The target is the flagellar protein FliT from Pseudoalteromonas.

Target sequence: MVDIDGLFVKLDDATKAIEQEEYGKAQEGIVAISELLHAIEQHQWVEHQEKMVRFEQAFRTLLTQVAQAKEQTKDQLGTFRRNTGKLKAYRANL

Starting nanobody, numbered sequentially along the chain: QVQLQESGGGLVQAGGSLRLSCAASGGTFRPNLMGWFRQAPGKEREFVAASNTVEDSTYYADSVRGRFTISRDNAKNTVYLEMNSLKPEDTAVYYCAAALLPVYYPGTGWRYSFWGQGTQVTVSS

Computed backbone of the complex, before any changes:
């Protein structure tokens, strides 16, 4: 079971890394977040819907802003977009 | 690294208006959270207003709601605070603050990573 508050901590760490222009560290954090998102169980999405919507908006914004600067981040944004159906399905079932 | 520069402070009569500006420069990314804090002598720094461009929303402290308006020019990476109906209690140093993202922490609110030097606002009776 994924620690939802831990996702926000990891997002903040990746954000701080970008703010400090530490793009390698930021990329490592982005990959870790993407892996955790795949591991989130259905009941967690339902239980934490408002938090997850806010997380998705912020993470999408991070990926979009970084994608122009790094080729690897472009790949993560593409993977995230392909998984958008999963997030839509969870929100639609609410 | 992002640097913030405030301007527009000064002395004004009670009931008057001022417009503060804060320009962000020097960073490689656009800050999505920008806001204003203020600190009066002998008091703790307090939140005034914020603009969150991830959620397209603005936020105000109760003490300024309806009198102050925050707005943003994304092309210039500049946030403005239009202050109307000023009171002596609004006298403070006003600080601009920013972060790349409005990352929410349960129970703690948003973290601001960059701070300006402050601009003095003095409202006389």
């Amino acid at each position: 079971m994924v620690d939802i508050d831990g996702l926000f901590v990891k997002l903040d760490d990746a954000t701080k890394a970008i703010e400090q222009e530490e793009y390698g560290k930021a990329q490592e954090g982005i990959v870790a977040i993407s892996e955790l998102l795949h591991a989130i169980e259905q009941h967690q999405w339902v239980e934490h819907q408002e938090k997850m919507v806010r997380f998705e908006q912020a993470f999408r914004t991070l990926l979009t802003q970084v994608a122009q600067a790094k080729e690897q981040t472009k790949d993560q944004l593409g993977t995230f977009r392909r998984n958008t159906g999963k997030l839509k399905a969870y929100r639609a079932n609410l | 690294q992002v640097q913030l520069q405030e301007s527009g402070g000064g002395l004004v009569q009670a009931g008057g208006s001022l417009r503060l500006s804060c320009a962000a420069s020097g960073g490689t990314f656009r800050p999505n959270l920008m806001g204003w804090f203020r600190q009066a002598p002998g008091k703790e720094r307090e939140f005034v207003a914020a603009s969150n461009t991830v959620e397209d929303s603005t936020y105000y402290a109760d003490s300024v709601r309806g009198r102050f308006t925050i707005s943003r020019d994304n092309a210039k990476n500049t946030v403005y605070l239009e202050m109307n109906s000023l009171k002596p209690e609004d006298t403070a140093v006003y600080y601009c603050a920013a972060a790349l993202l409005p990352v929410y922490y349960p129970g703690t609110g948003w973290r601001y990573s960059f701070w300006g030097q402050g601009t003095q606002v003095t409202v006389s009776s």

Every structure and outcome here comes from computational prediction, not from an assay.

## Mutant 1: L100Y

Is the L100Y mutant predicted to be worse at binding FliT than the current lead, our starting nanobody?

Result: Yes, far worse. In the lead, L100 of CDR3 rests against the target's helical residues T15, I18 and E19, and its backbone hydrogen-bonds to E19. The mutant has no reliable pose, so we can only infer that tyrosine's polar hydroxyl may be hard to accommodate here.

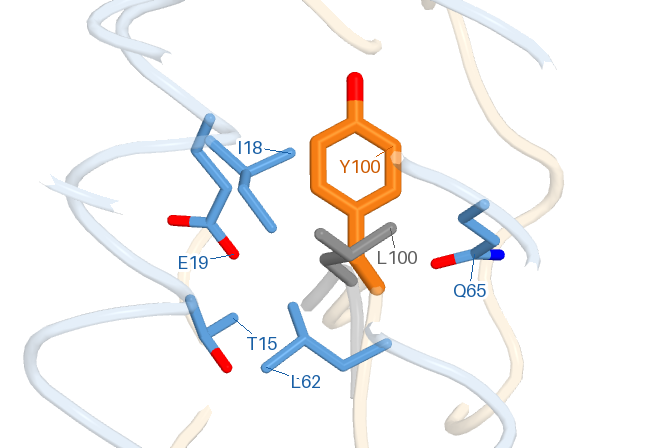
L100Y, with the old side chain gray, the new one orange, and target residues T15, I18, E19, L62 and Q65 blue. Throughout, dashed lines are the polar contacts of just the one model drawn; some don't hold up in repeat predictions, and the text doesn't count them.

## Mutant 2: N32Q and L101S

Would N32Q with L101S be expected to change how the nanobody binds?

Result: Yes, predicted binding is much weaker, with no dependable pose. N32 in CDR1 only grazes the target's T61 and Q65, whereas L101 in CDR3 sits against its T15, T61 and L62. Losing that hydrophobic packing to a small, polar serine is a plausible cause, but the mutations are not separated.

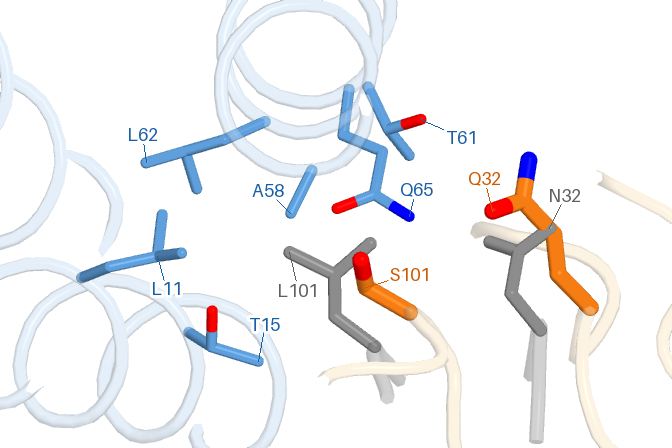
L101S and N32Q near target residues T15, T61, L62 and Q65.

## Mutant 3: R111G

Would R111G help or hurt the modelled interaction?

Result: It hurts badly. R111 in CDR3 forms salt bridges with the target's D12 and E19, despite lying against the positively charged K16. Glycine has no side chain to link these acids, which probably explains why no convincing pose emerges.

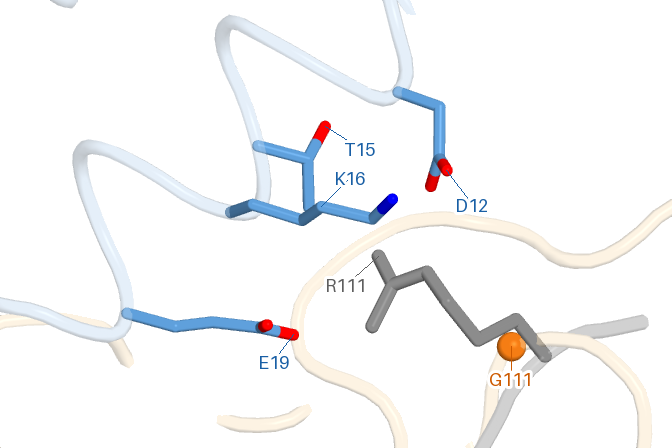
R111G laid onto the lead's pose, with target residues D12, K16 and E19.

## Mutant 4: L101R and S113D

Relative to the current lead, is the mutant with L101R and S113D predicted to be a tighter or a looser binder?

Result: Far looser, and its placement is uncertain. Arginine brings a charge to where leucine meets the target's T15, T61 and L62. Aspartate replaces a CDR3 serine that hydrogen-bonds to the target's E19, potentially setting acid against acid. Either could be responsible.

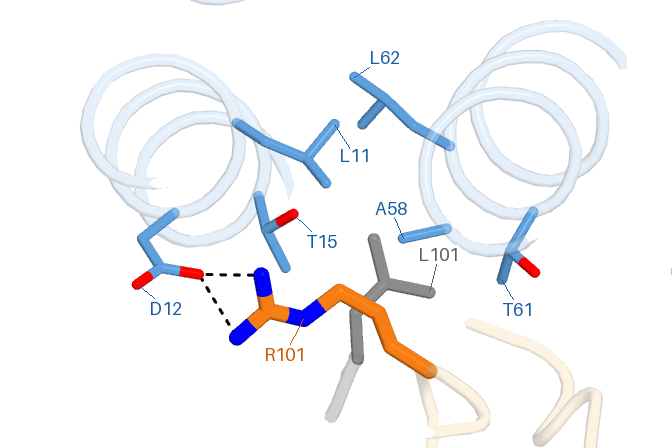
L101R among target residues L11, T15, T61 and L62.

## Mutant 5: N32H and L100Q

Would the mutant with N32H and L100Q be preferred over the current lead for engaging FliT?

Result: No, the lead is predicted to bind better. H32 settles against the target's T61, and the binder's F29 gains the target's Q68 and A69. Q100 keeps I18, E19 and the backbone hydrogen bond, but loses T15. A polar amide may suit this patch less than leucine does, though N32H could contribute.

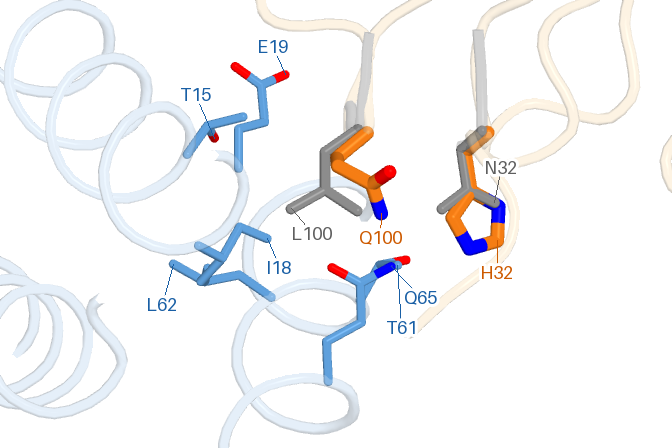
L100Q and N32H with target residues T15, I18, E19 and T61.

## Mutant 6: L101F

Is predicted binding impaired by L101F?

Result: Yes, it is impaired. The ring keeps the target's T15 and L62, gives up T61, and reaches I18, Q65 and V66. The binder's F29 gains A69, but L100 loses I18. In CDR2, V54 leaves the target's Q57, and E55 loses its salt bridge to the target's R54. The larger side chain seems to win contacts at other residues' expense.

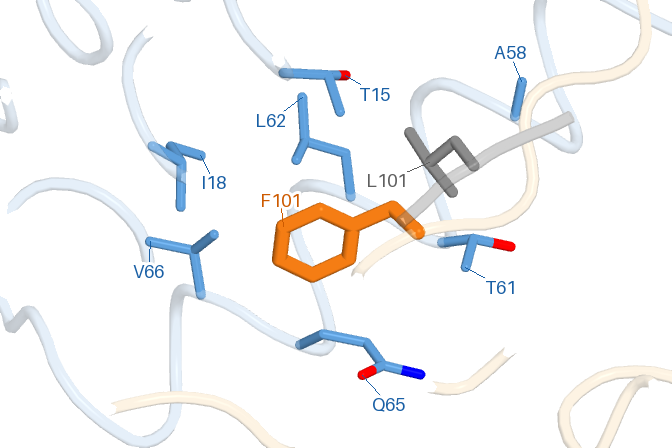
L101F with target residues T15, I18, T61, L62, Q65 and V66.

## Mutant 7: R111N

Is the R111N mutant predicted to bind worse than the current lead?

Result: Yes, far worse, with no trustworthy pose. Asparagine can make hydrogen bonds, but it is short and neutral and cannot replace arginine's salt bridges to the target's D12 and E19. Polarity alone appears insufficient.

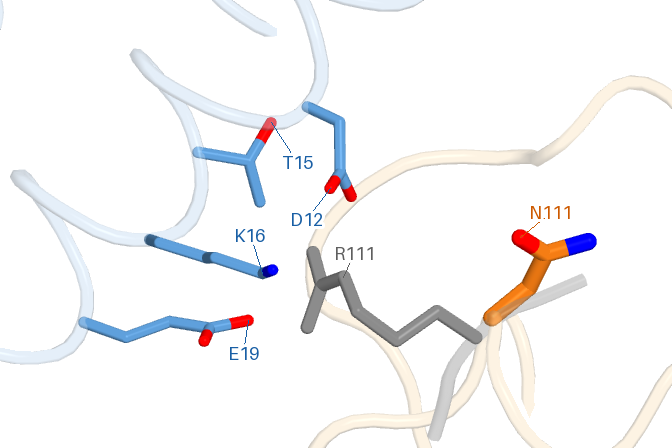
R111N beside target residues D12, K16 and E19.

## Mutant 8: F29V and L101V

Would F29V with L101V leave the nanobody binding any differently in the model?

Result: Yes, more weakly, and in a shifted pose. F29 in CDR1 covers the target's I18, Y23, Q65 and V66, but valine retains only Q65. V101 keeps leucine's partners and adds A58. Despite new contacts with the target's A69 and Q65, the binder loses the E55 salt bridge, L100's backbone bond to E19 and V103's contact with D12. The missing ring may unseat the binder, although neither mutation is isolated.

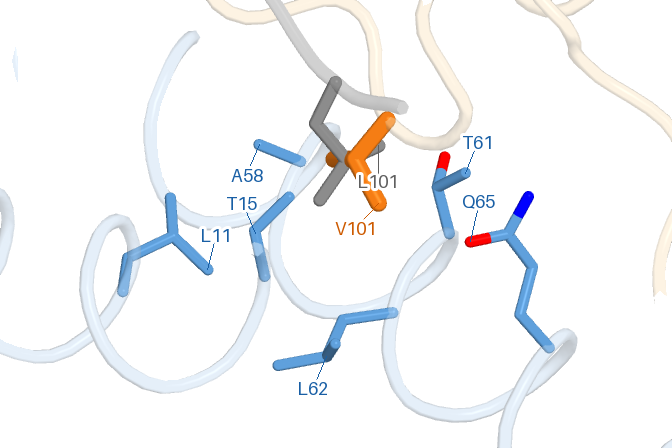
L101V among target residues T15, A58, T61 and L62.

## Mutant 9: T28K

Would T28K be expected to help or hurt the interaction?

Result: Neither, really. T28 in CDR1 hydrogen-bonds to the target's Y23, while lysine merely brushes Y23, Q72 and T73. That bond therefore seems dispensable. With no gain, we keep threonine.

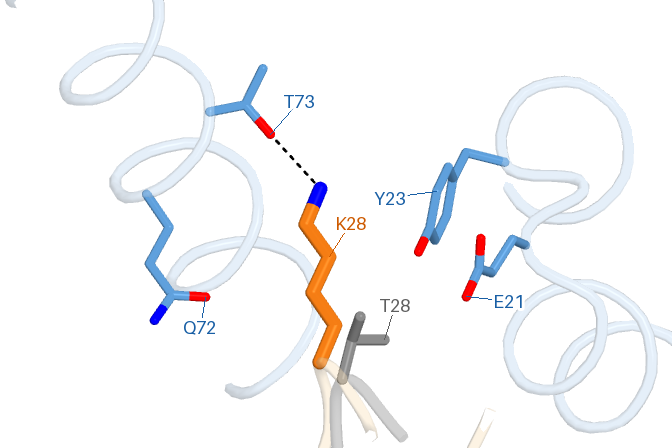
T28K near target residues Y23, Q72 and T73.

## Mutant 10: R111K

Is the R111K mutant a tighter or a looser predicted binder than the current lead?

Result: Far looser. Lysine preserves the positive charge, yet yields no reliable pose. Arginine's longer reach and broad guanidinium group may be needed to engage the target's D12 and E19 together, which would also account for the glycine and asparagine results.

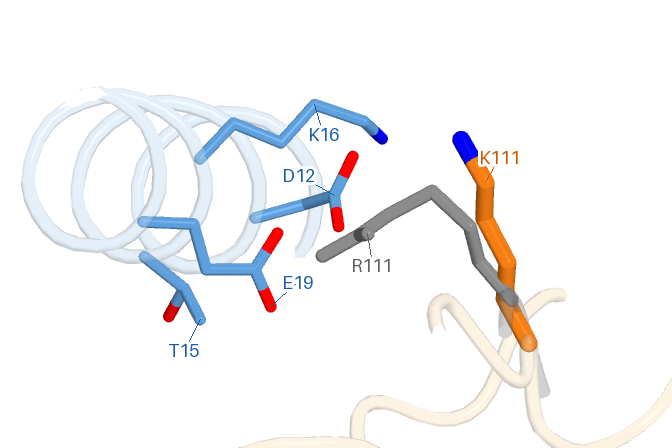
R111K beside target residues D12, K16 and E19.

## Mutant 11: F29P and N32F

Would the predictions prefer the mutant with F29P and N32F over the current lead?

Result: No, they favor the lead by a wide margin and cannot place the mutant with confidence. Proline removes the ring that lies on the target's I18, Y23, Q65 and V66, and restricts the CDR1 backbone. A ring at binder position 32, near the target's T61 and Q65, does not compensate and may itself do harm.

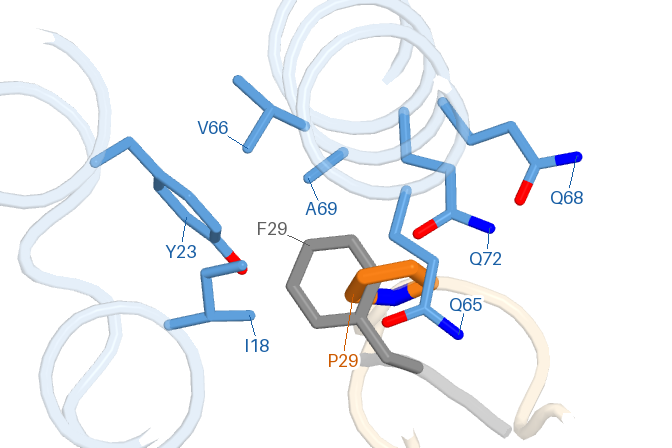
F29P with target residues I18, Y23, Q65 and V66.

## Mutant 12: L100F

Is modelled binding impaired by L100F?

Result: Not at all; it is enhanced, and this mutant becomes the current lead. F100 keeps the target's T15, I18 and E19, including the backbone hydrogen bond, and extends to L62 and Q65. The binder's F29 gains A69 and its V54 gains A58, while T28 loses its bond to Y23 and L101 releases L62.

The ring probably fills the space between the target's helices better than leucine. Tyrosine differs only by a hydroxyl, which points to that group, rather than the ring, as its problem.

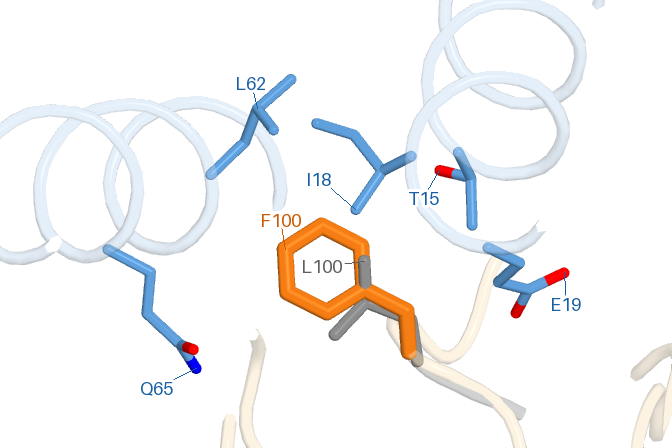
L100F with target residues T15, I18, E19, L62 and Q65.

## Mutant 13: R30N and F100V

Is the mutant with R30N and F100V predicted to bind worse than the current lead?

Result: Yes, it is worse. In CDR1, N30 preserves R30's backbone hydrogen bond to the target's Q65. V100 holds T15 and E19 but loses I18, L62 and Q65. The binder's L101 regains L62 and V103 picks up F8, without making up the difference. Valine is probably too small, though R30N may share the cost.

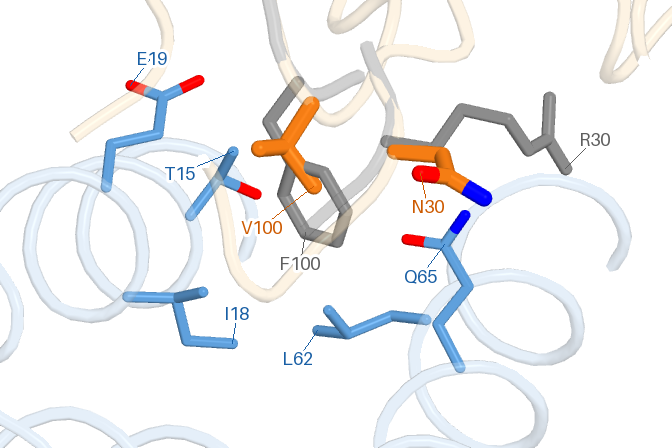
F100V and R30N with target residues T15, I18, E19, L62 and Q65.

## Mutant 14: Y104D

Would Y104D be expected to alter binding?

Result: Yes, predicted binding is much weaker, with no dependable pose. Y104 in CDR3 touches the target's F8 in the starting design but has no consistent partner in the current lead, so contacts do not explain this. The ring might support the loop's shape.

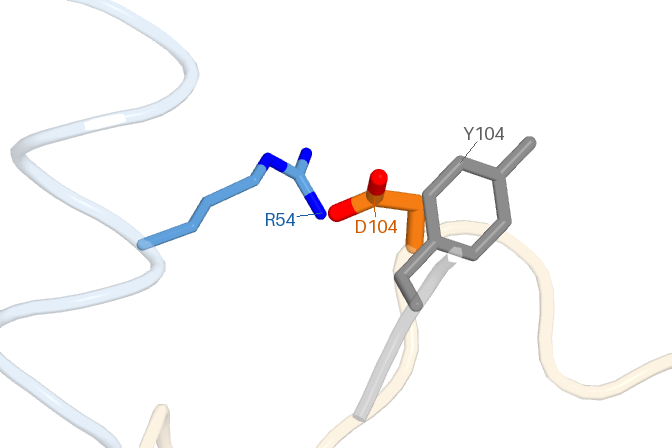
Y104D laid onto the lead's pose, with target residue R54.

## Mutant 15: L101V and V103M

Would L101V with V103M help or hurt the predicted interaction?

Result: It hurts greatly, leaving no convincing pose. In the current lead, L101 meets the target's L11, T15 and T61, and V103, also in CDR3, meets L11 and D12. Shortening one side chain while lengthening the other may spoil their shared fit, but we cannot single out either.

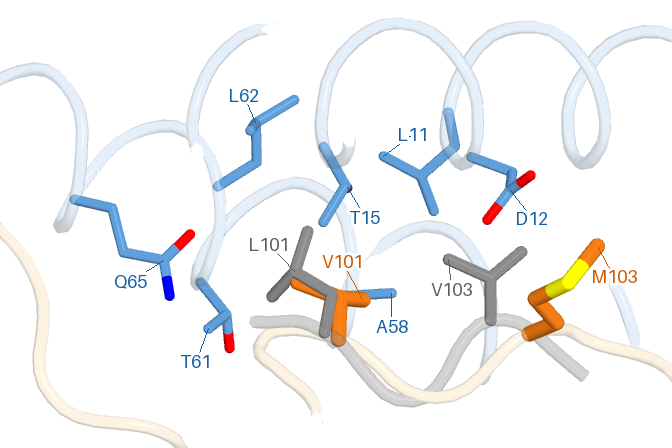
L101V and V103M with target residues L11, D12, T15 and T61.

## Mutant 16: V103I and P106L

Compared with the current lead, is the mutant with V103I and P106L modelled as tighter or looser?

Result: Tighter, and both mutations pass into the current lead. I103 meets the target's L11 and D12 just as valine did. Neither proline nor leucine at CDR3 position 106 holds a lasting contact here, and the binder's V54 loses the target's A58. The contacts thus leave the gain unexplained; a snugger isoleucine or a freer loop could be responsible.

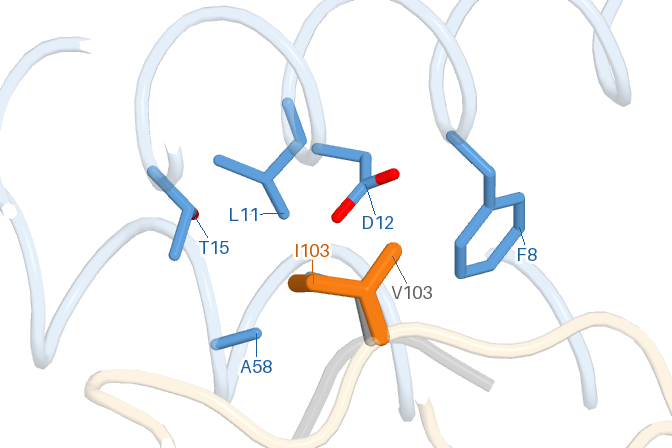
V103I with target residues F8, L11 and D12.

## Mutant 17: Y105G

Would the Y105G mutant be preferred over the current lead?

Result: No, the lead is predicted to bind far better. Y105 in CDR3 lies against the target's F8. Glycine removes this aromatic contact and makes the backbone more flexible, and either effect could explain the lack of a reliable pose.

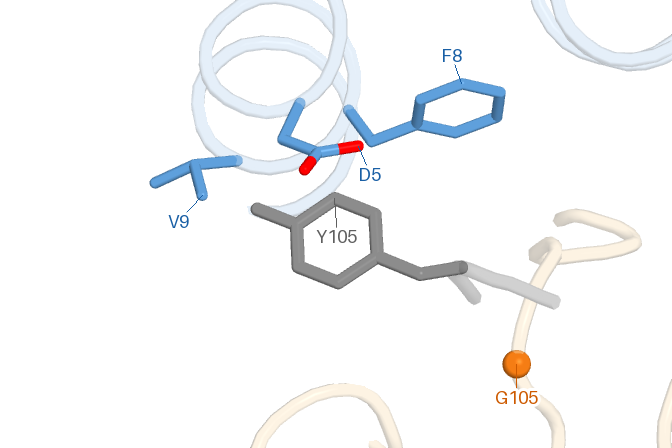
Y105G near target residues D5, F8 and V9.

## Mutant 18: P31L and Y105G

Is predicted binding impaired by P31L together with Y105G?

Result: Yes, severely. CDR1 position 31 has no stable target contact before or after, and G105 loses the target's F8. The binder's T28 gains backbone hydrogen bonds to the target's E21 and Y23, but Q1 loses its bond to E21, and F29 leaves Y23 and V66. Y105G is already very damaging alone, and P31L does not rescue it.

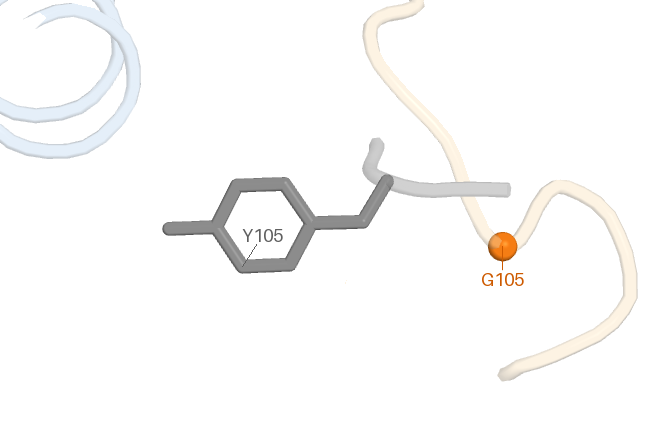
Y105G, with the lead laid onto the mutant's pose and no target residue close enough to draw.

## What FliT wants from a binder

The best design is mutant 16, carrying L100F, V103I and P106L. It is predicted to bind far better than the starting nanobody, with moderate confidence in its interface.

Final sequence: QVQLQESGGGLVQAGGSLRLSCAASGGTFRPNLMGWFRQAPGKEREFVAASNTVEDSTYYADSVRGRFTISRDNAKNTVYLEMNSLKPEDTAVYYCAAAFLPIYYLGTGWRYSFWGQGTQVTVSS

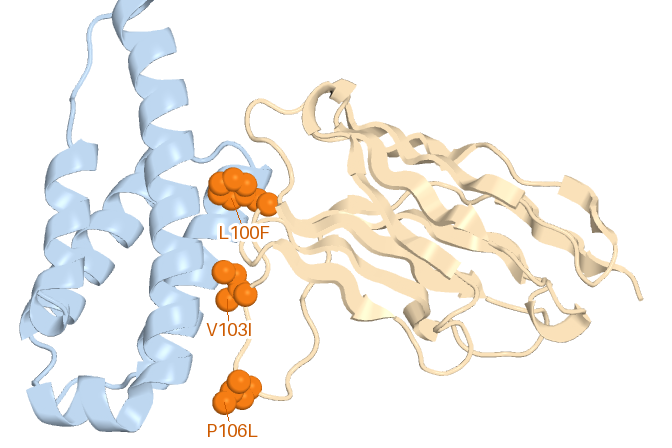
The final complex, with the target pale blue, the binder pale orange and the mutated side chains as orange spheres.

The predictions favor hydrophobic side chains fitted to FliT's helices. Binder position 100 does best with phenylalanine, spanning the target's T15, I18, E19, L62 and Q65. Leucine is preferred at 101, against T15, T61 and L62, and phenylalanine at 29, over I18, Y23, Q65, V66 and A69. Isoleucine at 103, against L11 and D12, is favored together with leucine at 106.

They also favor arginine specifically at binder position 111, bridging the target's D12 and E19, and tyrosines at 104 and 105, the latter against the target's F8. The binder's S113 hydrogen bond to E19 and its E55 salt bridge to the target's R54 persist, though neither is tested alone. Position 28 tolerates lysine.

The predictions argue against tyrosine at 100, phenylalanine at 101, aspartate at 104, glycine at 105, and even the conservative lysine at 111. With less certainty, since the evidence comes from paired mutations, they also discourage small or polar residues at 100 and 101 and removing the ring at 29.